Q: The target is ClpC1, an ATP-binding subunit of the Clp protease, from Micrococcaceae. Its sequence is: MFERFASDTRRIVGYAMDEARDSGDRRLGTEHLLLGALHEPTATGVLGVTLQQAHAAAACLDAAALQAVGLSVAGFEPTSKPAPGRKPPFSSGAKAVMATMVHRATRQHAKEITTADLLLSLLEREEQDPVTALLAAMNVDRDAVRQRLAAPL

The starting minibinder is: MKTIKERAAEKMKEIYDKNNESKLNFIIYRLRRILPPKMFYEILKLLKEEYGIKNEFIDDILEELEEELEEEEEEEEEEEEE

In silico complex, binder last:
């Protein structure tokens, strides 16, 4: 799967792994793929947001979930996770994004799977997907981003 | 008098009853990382067993939590065997 990835796309997957481990998540999800992409200037430029904004939005989503069930953010911290170096498995949503990236590049006869392929695949996620919630929380205009990414090289 | 876990499960049930499974899945996704594993396990068990909520995401997470909690029990037992 990864052998066709451009070098920046490979870095993004590595960054996404780091994001999942740092947050204590047991799976690498679509949200982490977006966070990983925001380590790269191409993605911050296209999306119009910074990695710091995305982390703040994720924290706000966490607080909103606690409040929705009558809990406060005070006193809750992520639990300890297995030792560093463990590679969390991809979620089903993240696997779908990866498959869509490959499919898109193959349909276009591209030699490499690019950061644009990753971002477009993330933007295609359904309304209930974690990445869609994160993008909405940052007020990212998905149609505008898709237009910028669809521009020919 | 309802416990904290029972109140949280009740609010999640209310969200489910309003036909907003995407909001329910959003909350489950977020709480999975935030709440202590034993606490969250009991909340999800209440949703499934007491409220009869049928949700594949809940089922998957319950399996993961059961494995995680068994590992924690094994580690605690090893530490106590000194």
């Amino acid at each position: 799967m990864f052998e066709r990835f451009a070098s920046d796309t490979r870095r993004i997957v590595g960054y996404a792994m780091d994001e999942a481990r740092d947050s204590g998540d047991r799976r690498l999800g679509t949200e982490h793929l977006l966070l990983g992409a925001l380590h790269e200037p191409t993605a911050t430029g296209v999306l119009g947001v910074t990695l710091q904004q995305a982390h703040a939005a994720a924290a706000c989503l966490d607080a909103a979930a606690l409040q929705a069930v009558g809990l406060s953010v005070a006193g809750f911290e992520p639990t300890s996770k297995p030792a560093p170096g463990r590679k969390p498995p991809f979620s089903s949503g993240a696997k779908a994004v990866m498959a869509t990236m490959v499919h898109r590049a193959t349909r276009q006869h591209a030699k490499e799977i690019t950061t644009a392929d990753l971002l477009l695949s993330l933007l295609e996620r359904e309304e209930q997907d974690p990445v869609t919630a994160l993008l909405a929380a940052m007020n990212v205009d998905r149609d505008a981003v898709r237009q910028r990414l669809a521009a020919p090289l | 008098m309802k416990t904290i876990k029972e109140r949280a499960a009740e609010k999640m049930k209310e969200i489910y009853d309003k036909n907003n499974e995407s909001k329910l899945n959003f909350i489950i996704y977020r709480l999975r990382r935030i709440l202590p594993p034993k606490m969250f396990y009991e909340i999800l068990k209440l949703l499934k067993e007491e409220y009869g909520i049928k949700n594949e995401f809940i089922d998957d997470i319950l399996e993961e939590l059961e494995e995680e909690l068994e590992e924690e029990e094994e580690e605690e037992e090893e530490e106590e065997e000194e």

Where does the binder sit?

A: Its second helix lies across the target's Leu61, Ala65, Leu66, Val69 and Phe76, beside the acidic Asp25, Glu31 and Asp62. Helix 1 also meets target Val69, and helix 4 reaches target Arg26. All structures and binding effects here are computed predictions, not experimental measurements.

Q: What does R30V do in binder helix 2?

A: Arg30 forms salt bridges with target Glu31 and Asp62 and lies against Leu61 and Ala65. The swap is predicted to weaken binding, so the starting design remains the current lead. Valine touches target Asp62 and Ala65 but cannot pair with a charge, which probably explains the loss.

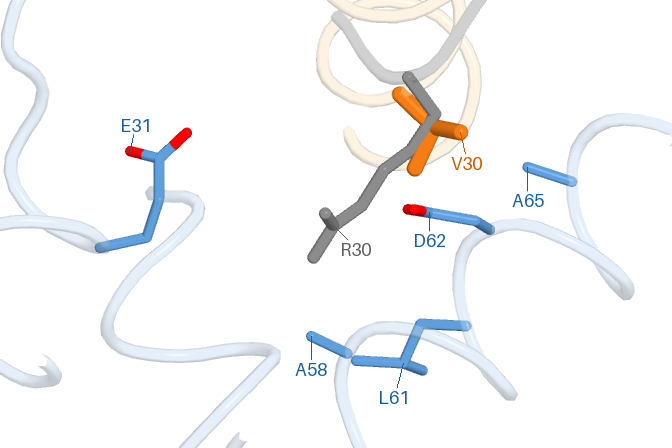
R30V near target Glu31 and Asp62, with the old side chain gray, the new one orange and target residues blue. Dashes in these pictures mark polar contacts in a single prediction; a bond that most other predictions lack is treated as absent in the text.

Q: And F26I, on the same helix?

A: Phe26 rests on target Leu61. Predicted binding is unchanged, and the swap is not kept. Isoleucine only grazes target Gln128 and Ala133, so the ring's contact seems dispensable.

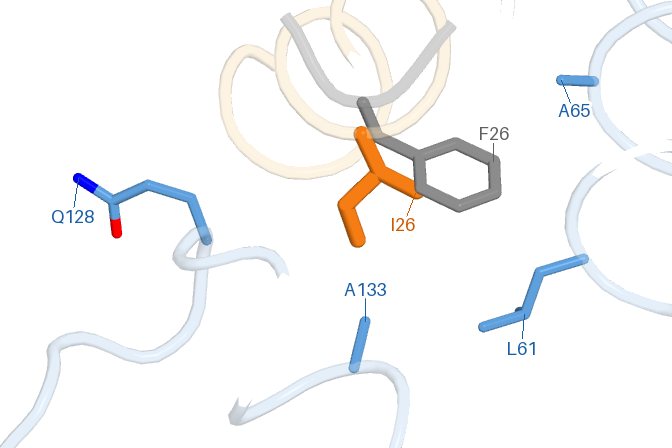
F26I among target Leu61, Ala65, Gln128 and Ala133.

Q: What about S22V together with F57V?

A: Ser22 in helix 2 touches target Gln128, while Phe57 in helix 4 has no lasting target contact. Predicted binding is improved, and this design becomes the current lead. Val22 meets target Glu127, and Val57 stays off the interface. Binder Asn25 and Tyr29 now touch target Gln128, and binder Glu68 pairs with target Arg27, though Tyr29 loses its hydrogen bond to target Glu31. The binder may be settling into a better fit, but neither swap can be credited alone.

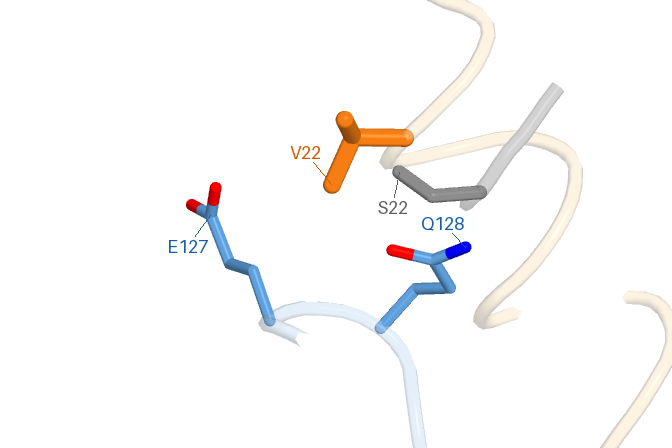
S22V beside target Glu127 and Gln128.

Q: How does R32A fare on that design?

A: Arg32 in helix 2 makes a backbone hydrogen bond with target Arg26 and presses against target Arg27, another positive charge. Predicted affinity rises, so the current lead gains this swap. Alanine keeps the hydrogen bond and no longer meets Arg27, which likely relieves charge repulsion.

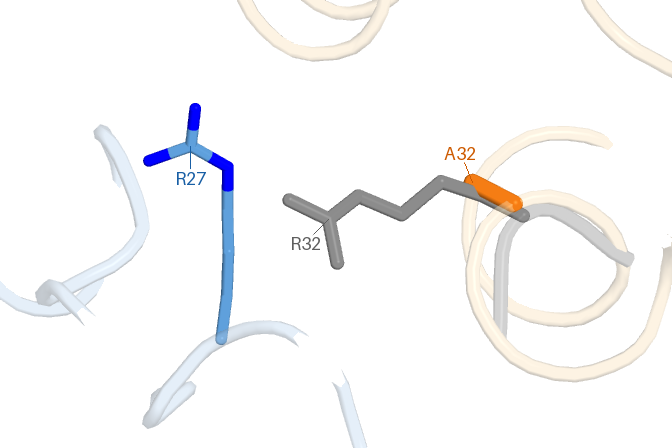
R32A next to target Arg27.

Q: What happens with N25E?

A: Asn25 in helix 2 lies against target Gln128. Predicted binding stays about the same, and the current lead stands. Glutamate adds a hydrogen bond to Gln128, and binder Glu71 pairs with target Arg86. Such polar contacts may gain little over contact with water.

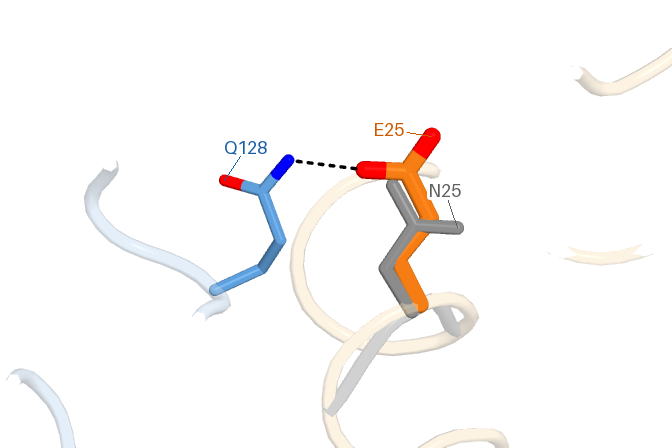
N25E beside target Gln128.

Q: And I4F with E67L?

A: Ile4 in helix 1 just brushes target Leu71, and Glu67 in helix 4 forms a salt bridge with target Arg27. The design scores below the current lead and is dropped. Phe4 meets Leu71 more fully, but Leu67 loses the salt bridge. Binder Leu35, Met39 and Glu64 also lose contacts with target Leu71, Phe76 and Arg27, respectively. Either the missing charge or crowding by the new ring could be responsible.

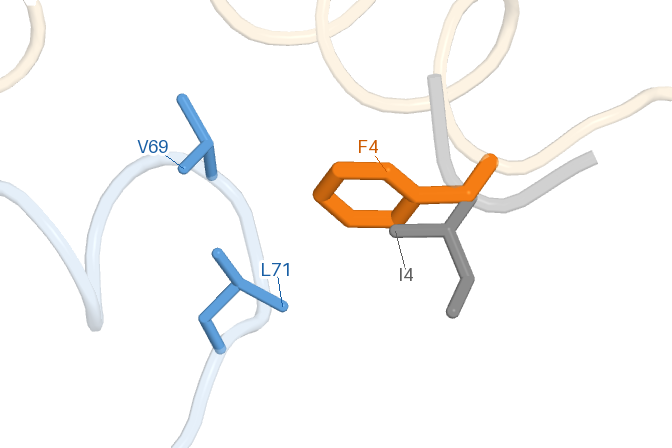
I4F near target Val69 and Leu71.

Q: What comes of combining F26I, L35F and D60M?

A: Phe26 here touches target Leu61 and Ala133. Leu35, in the loop after helix 2, touches target Leu71 and Phe76 and has a backbone hydrogen bond with Arg26. Asp60 in helix 4 has no stable partner on the target. Predicted binding is stronger, and all three swaps enter the current lead.

Ile26 lies against target Gln128 and Ala133, Phe35 against target Leu71 and Phe76, and Met60 against target Ser92, while binder Met39 leaves Phe76. The ring may cover the hydrophobic patch better, and methionine may extend the interface. F26I alone makes no difference in the starting design, which points toward the other swaps without separating them.

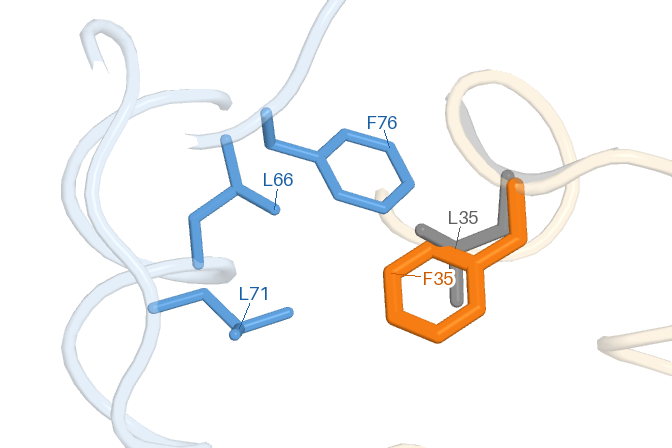
L35F among target Leu66, Leu71 and Phe76.

Q: What about K11Y with E74K?

A: Lys11 in helix 1 touches target Val69, and Glu74 in helix 4 makes no consistent contact. Predicted affinity holds level, so neither swap is kept. Tyr11 reaches target Gly70 as well as Val69, while Lys74 stays unengaged.

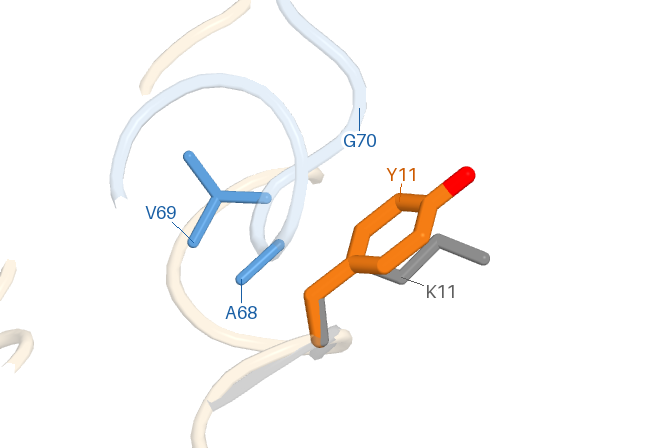
K11Y, from the paired swaps, near target Ala68, Val69 and Gly70.

Q: And K11Y by itself?

A: Lys11 again starts against target Val69, and predicted binding is unchanged. Tyrosine adds the same contact with target Gly70, apparently worth little, so E74K is unlikely to be masking a benefit in the pair.

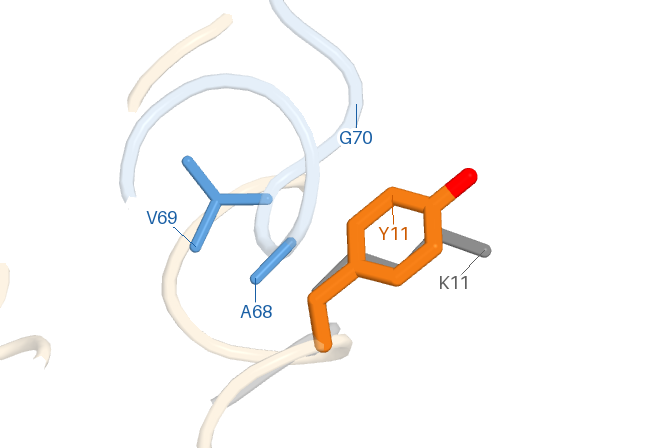
K11Y alone near target Ala68, Val69 and Gly70.

Q: What does N55D do?

A: Asn55 sits in a binder loop without a regular target contact. The design scores level with the current lead. Aspartate finds no partner either, presumably because it is too far away.

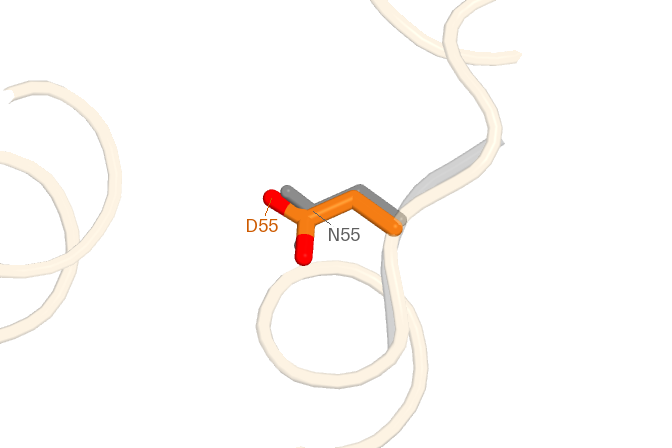
N55D, with no target residue near enough to be drawn.

Q: How about M12L and I27T?

A: Met12 in helix 1 touches target Val69, and Ile27 in helix 2 touches target Ala65 and Ala68. Predicted binding is about the same, and neither is adopted. Leucine retains Val69, while threonine retains only Ala65, suggesting some tolerance here.

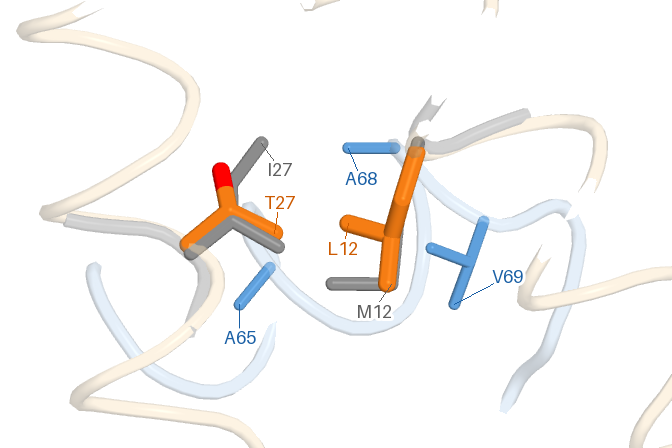
I27T and M12L beside target Ala65, Ala68 and Val69.

Q: And K18A with E71Q?

A: Lys18 in helix 1 has no lasting target contact, while Glu71 in helix 4 forms a salt bridge with target Arg86. Predicted affinity is unchanged, as is the current lead. Ala18 stays clear and Gln71 only skims Arg86, so that bridge probably contributes little.

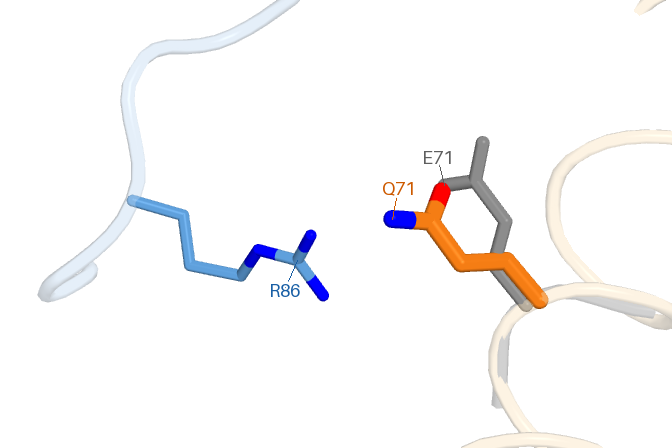
E71Q next to target Arg86.

Q: What about V57E with E71K, both in helix 4?

A: Val57 grazes target Gln128, and Glu71 pairs with target Arg86. The design scores about the same as the current lead and is set aside. Glu57 hydrogen-bonds to Gln128 but approaches the like-charged target Glu126, effects that may cancel. Lys71 loses the bridge, which again looks expendable.

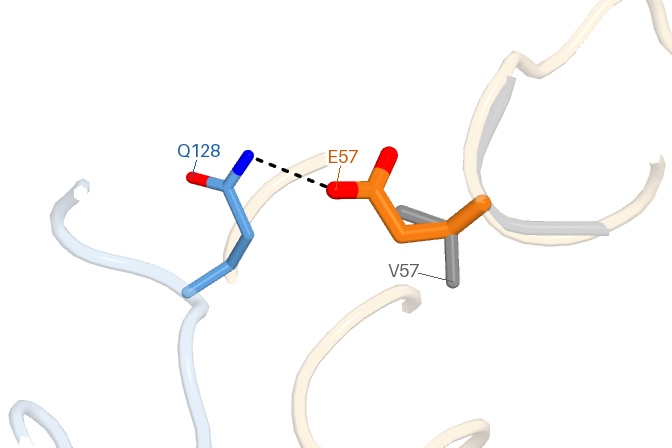
V57E beside target Gln128.

Q: What does Y29R do?

A: Tyr29 in helix 2 lies against target Gln128 and Pro130. Predicted affinity falls, so tyrosine stays. Arginine keeps Pro130 and forms salt bridges with target Glu126 and Asp129, but comes near target Arg125. Binder Val22, Met60 and Glu64 also lose contacts with target Gln128, Ser92 and Arg27, respectively. Repulsion and a disturbed fit may outweigh the new bridges.

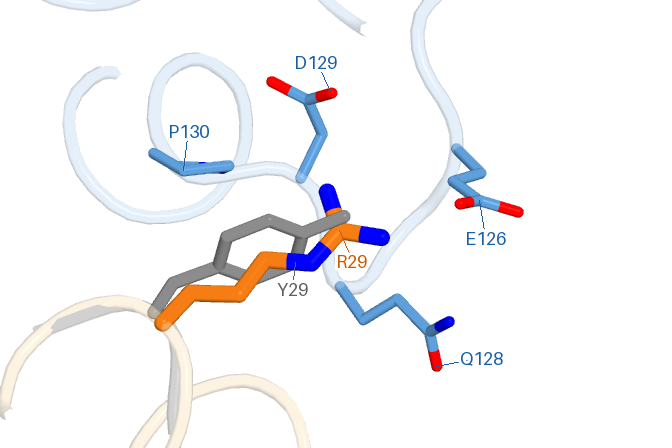
Y29R among target Glu126, Gln128, Asp129 and Pro130.

Q: And E68D, E71Q and E73D together in helix 4?

A: Glu68 pairs with target Arg26 and Arg27, Glu71 pairs with target Arg86, and Glu73 has no regular partner. Predicted binding is unchanged, and the current lead stands. Asp68 keeps its salt bridges, Gln71 hydrogen-bonds to Arg86, and Asp73 stays free. Binder Glu64 also comes against target Ser91. A shorter acid seems sufficient at position 68.

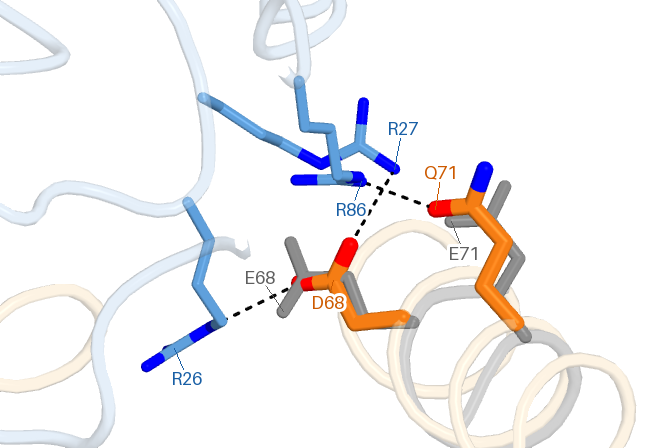
E68D and E71Q near target Arg26, Arg27 and Arg86.

Q: How does I34V fare?

A: Ile34, at the end of helix 2, touches target Asp62, Leu66 and Phe76. Predicted binding is reduced, and the swap is dropped. Valine keeps Leu66 and Phe76 but no longer reaches Asp62. With one carbon fewer, it likely fills this space less well.

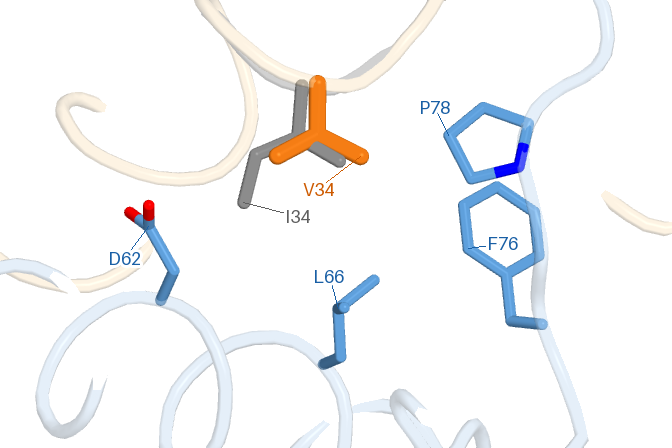
I34V among target Asp62, Leu66, Phe76 and Pro78.

Q: What about I26T, F35Q and E75W together?

A: Ile26 touches target Gln128 and Ala133, Phe35 touches target Leu71 and Phe76, and Glu75 in helix 4 pairs with target Arg86. Predicted binding is weaker, so none is kept. Thr26 and Trp75 only brush the old partners. Gln35 keeps Leu71 and gains a backbone hydrogen bond with target Arg26, but loses Phe76. Reduced hydrophobic contact is a plausible cause, though no single swap is isolated.

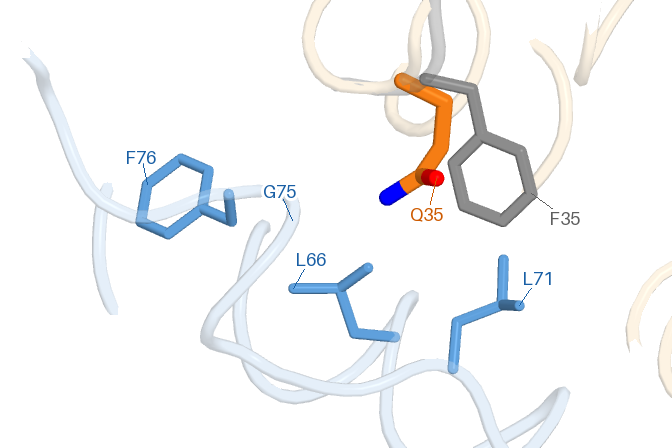
F35Q near target Leu66, Leu71, Gly75 and Phe76.

Q: Which design is best overall?

A: The one carrying S22V, F26I, R32A, L35F, F57V and D60M. It scores far above the start, and its interface is predicted with confidence. Its sequence is: MKTIKERAAEKMKEIYDKNNEVKLNIIIYRLARIFPPKMFYEILKLLKEEYGIKNEVIDMILEELEEELEEEEEEEEEEEEE

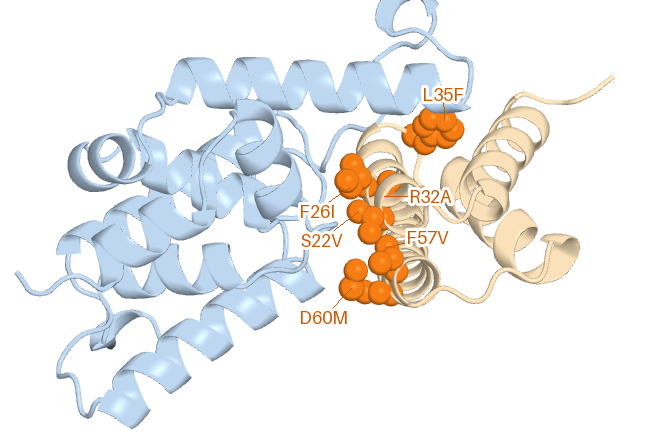
The final complex, with the target pale blue, the binder pale orange and side chains that differ from the start as orange spheres.

Q: What does this target want from a binder?

A: The predictions favor an interface carried by helix 2. Single swaps give the clearest evidence, supporting binder Arg30 against target Glu31 and Asp62, Tyr29 against target Gln128 and Pro130, Ile34 against target Asp62, Leu66 and Phe76, and a small neutral residue at 32 beside target Arg27.

Combined swaps suggest, less certainly, hydrophobic side chains at binder positions 22, 26 and 60, and at 35 over target Leu71 and Phe76. They also support keeping helix 4 acidic where Glu64, Glu67 and Glu68 face the target's Arg26 and Arg27 loop. Binder positions 11, 25, 55 and 71 tolerate the swaps tried.

The predictions argue against placing a positive charge beside target Arg27, removing binder Arg30's charge, shortening Ile34, or trading Tyr29's ring for arginine, even though that adds salt bridges.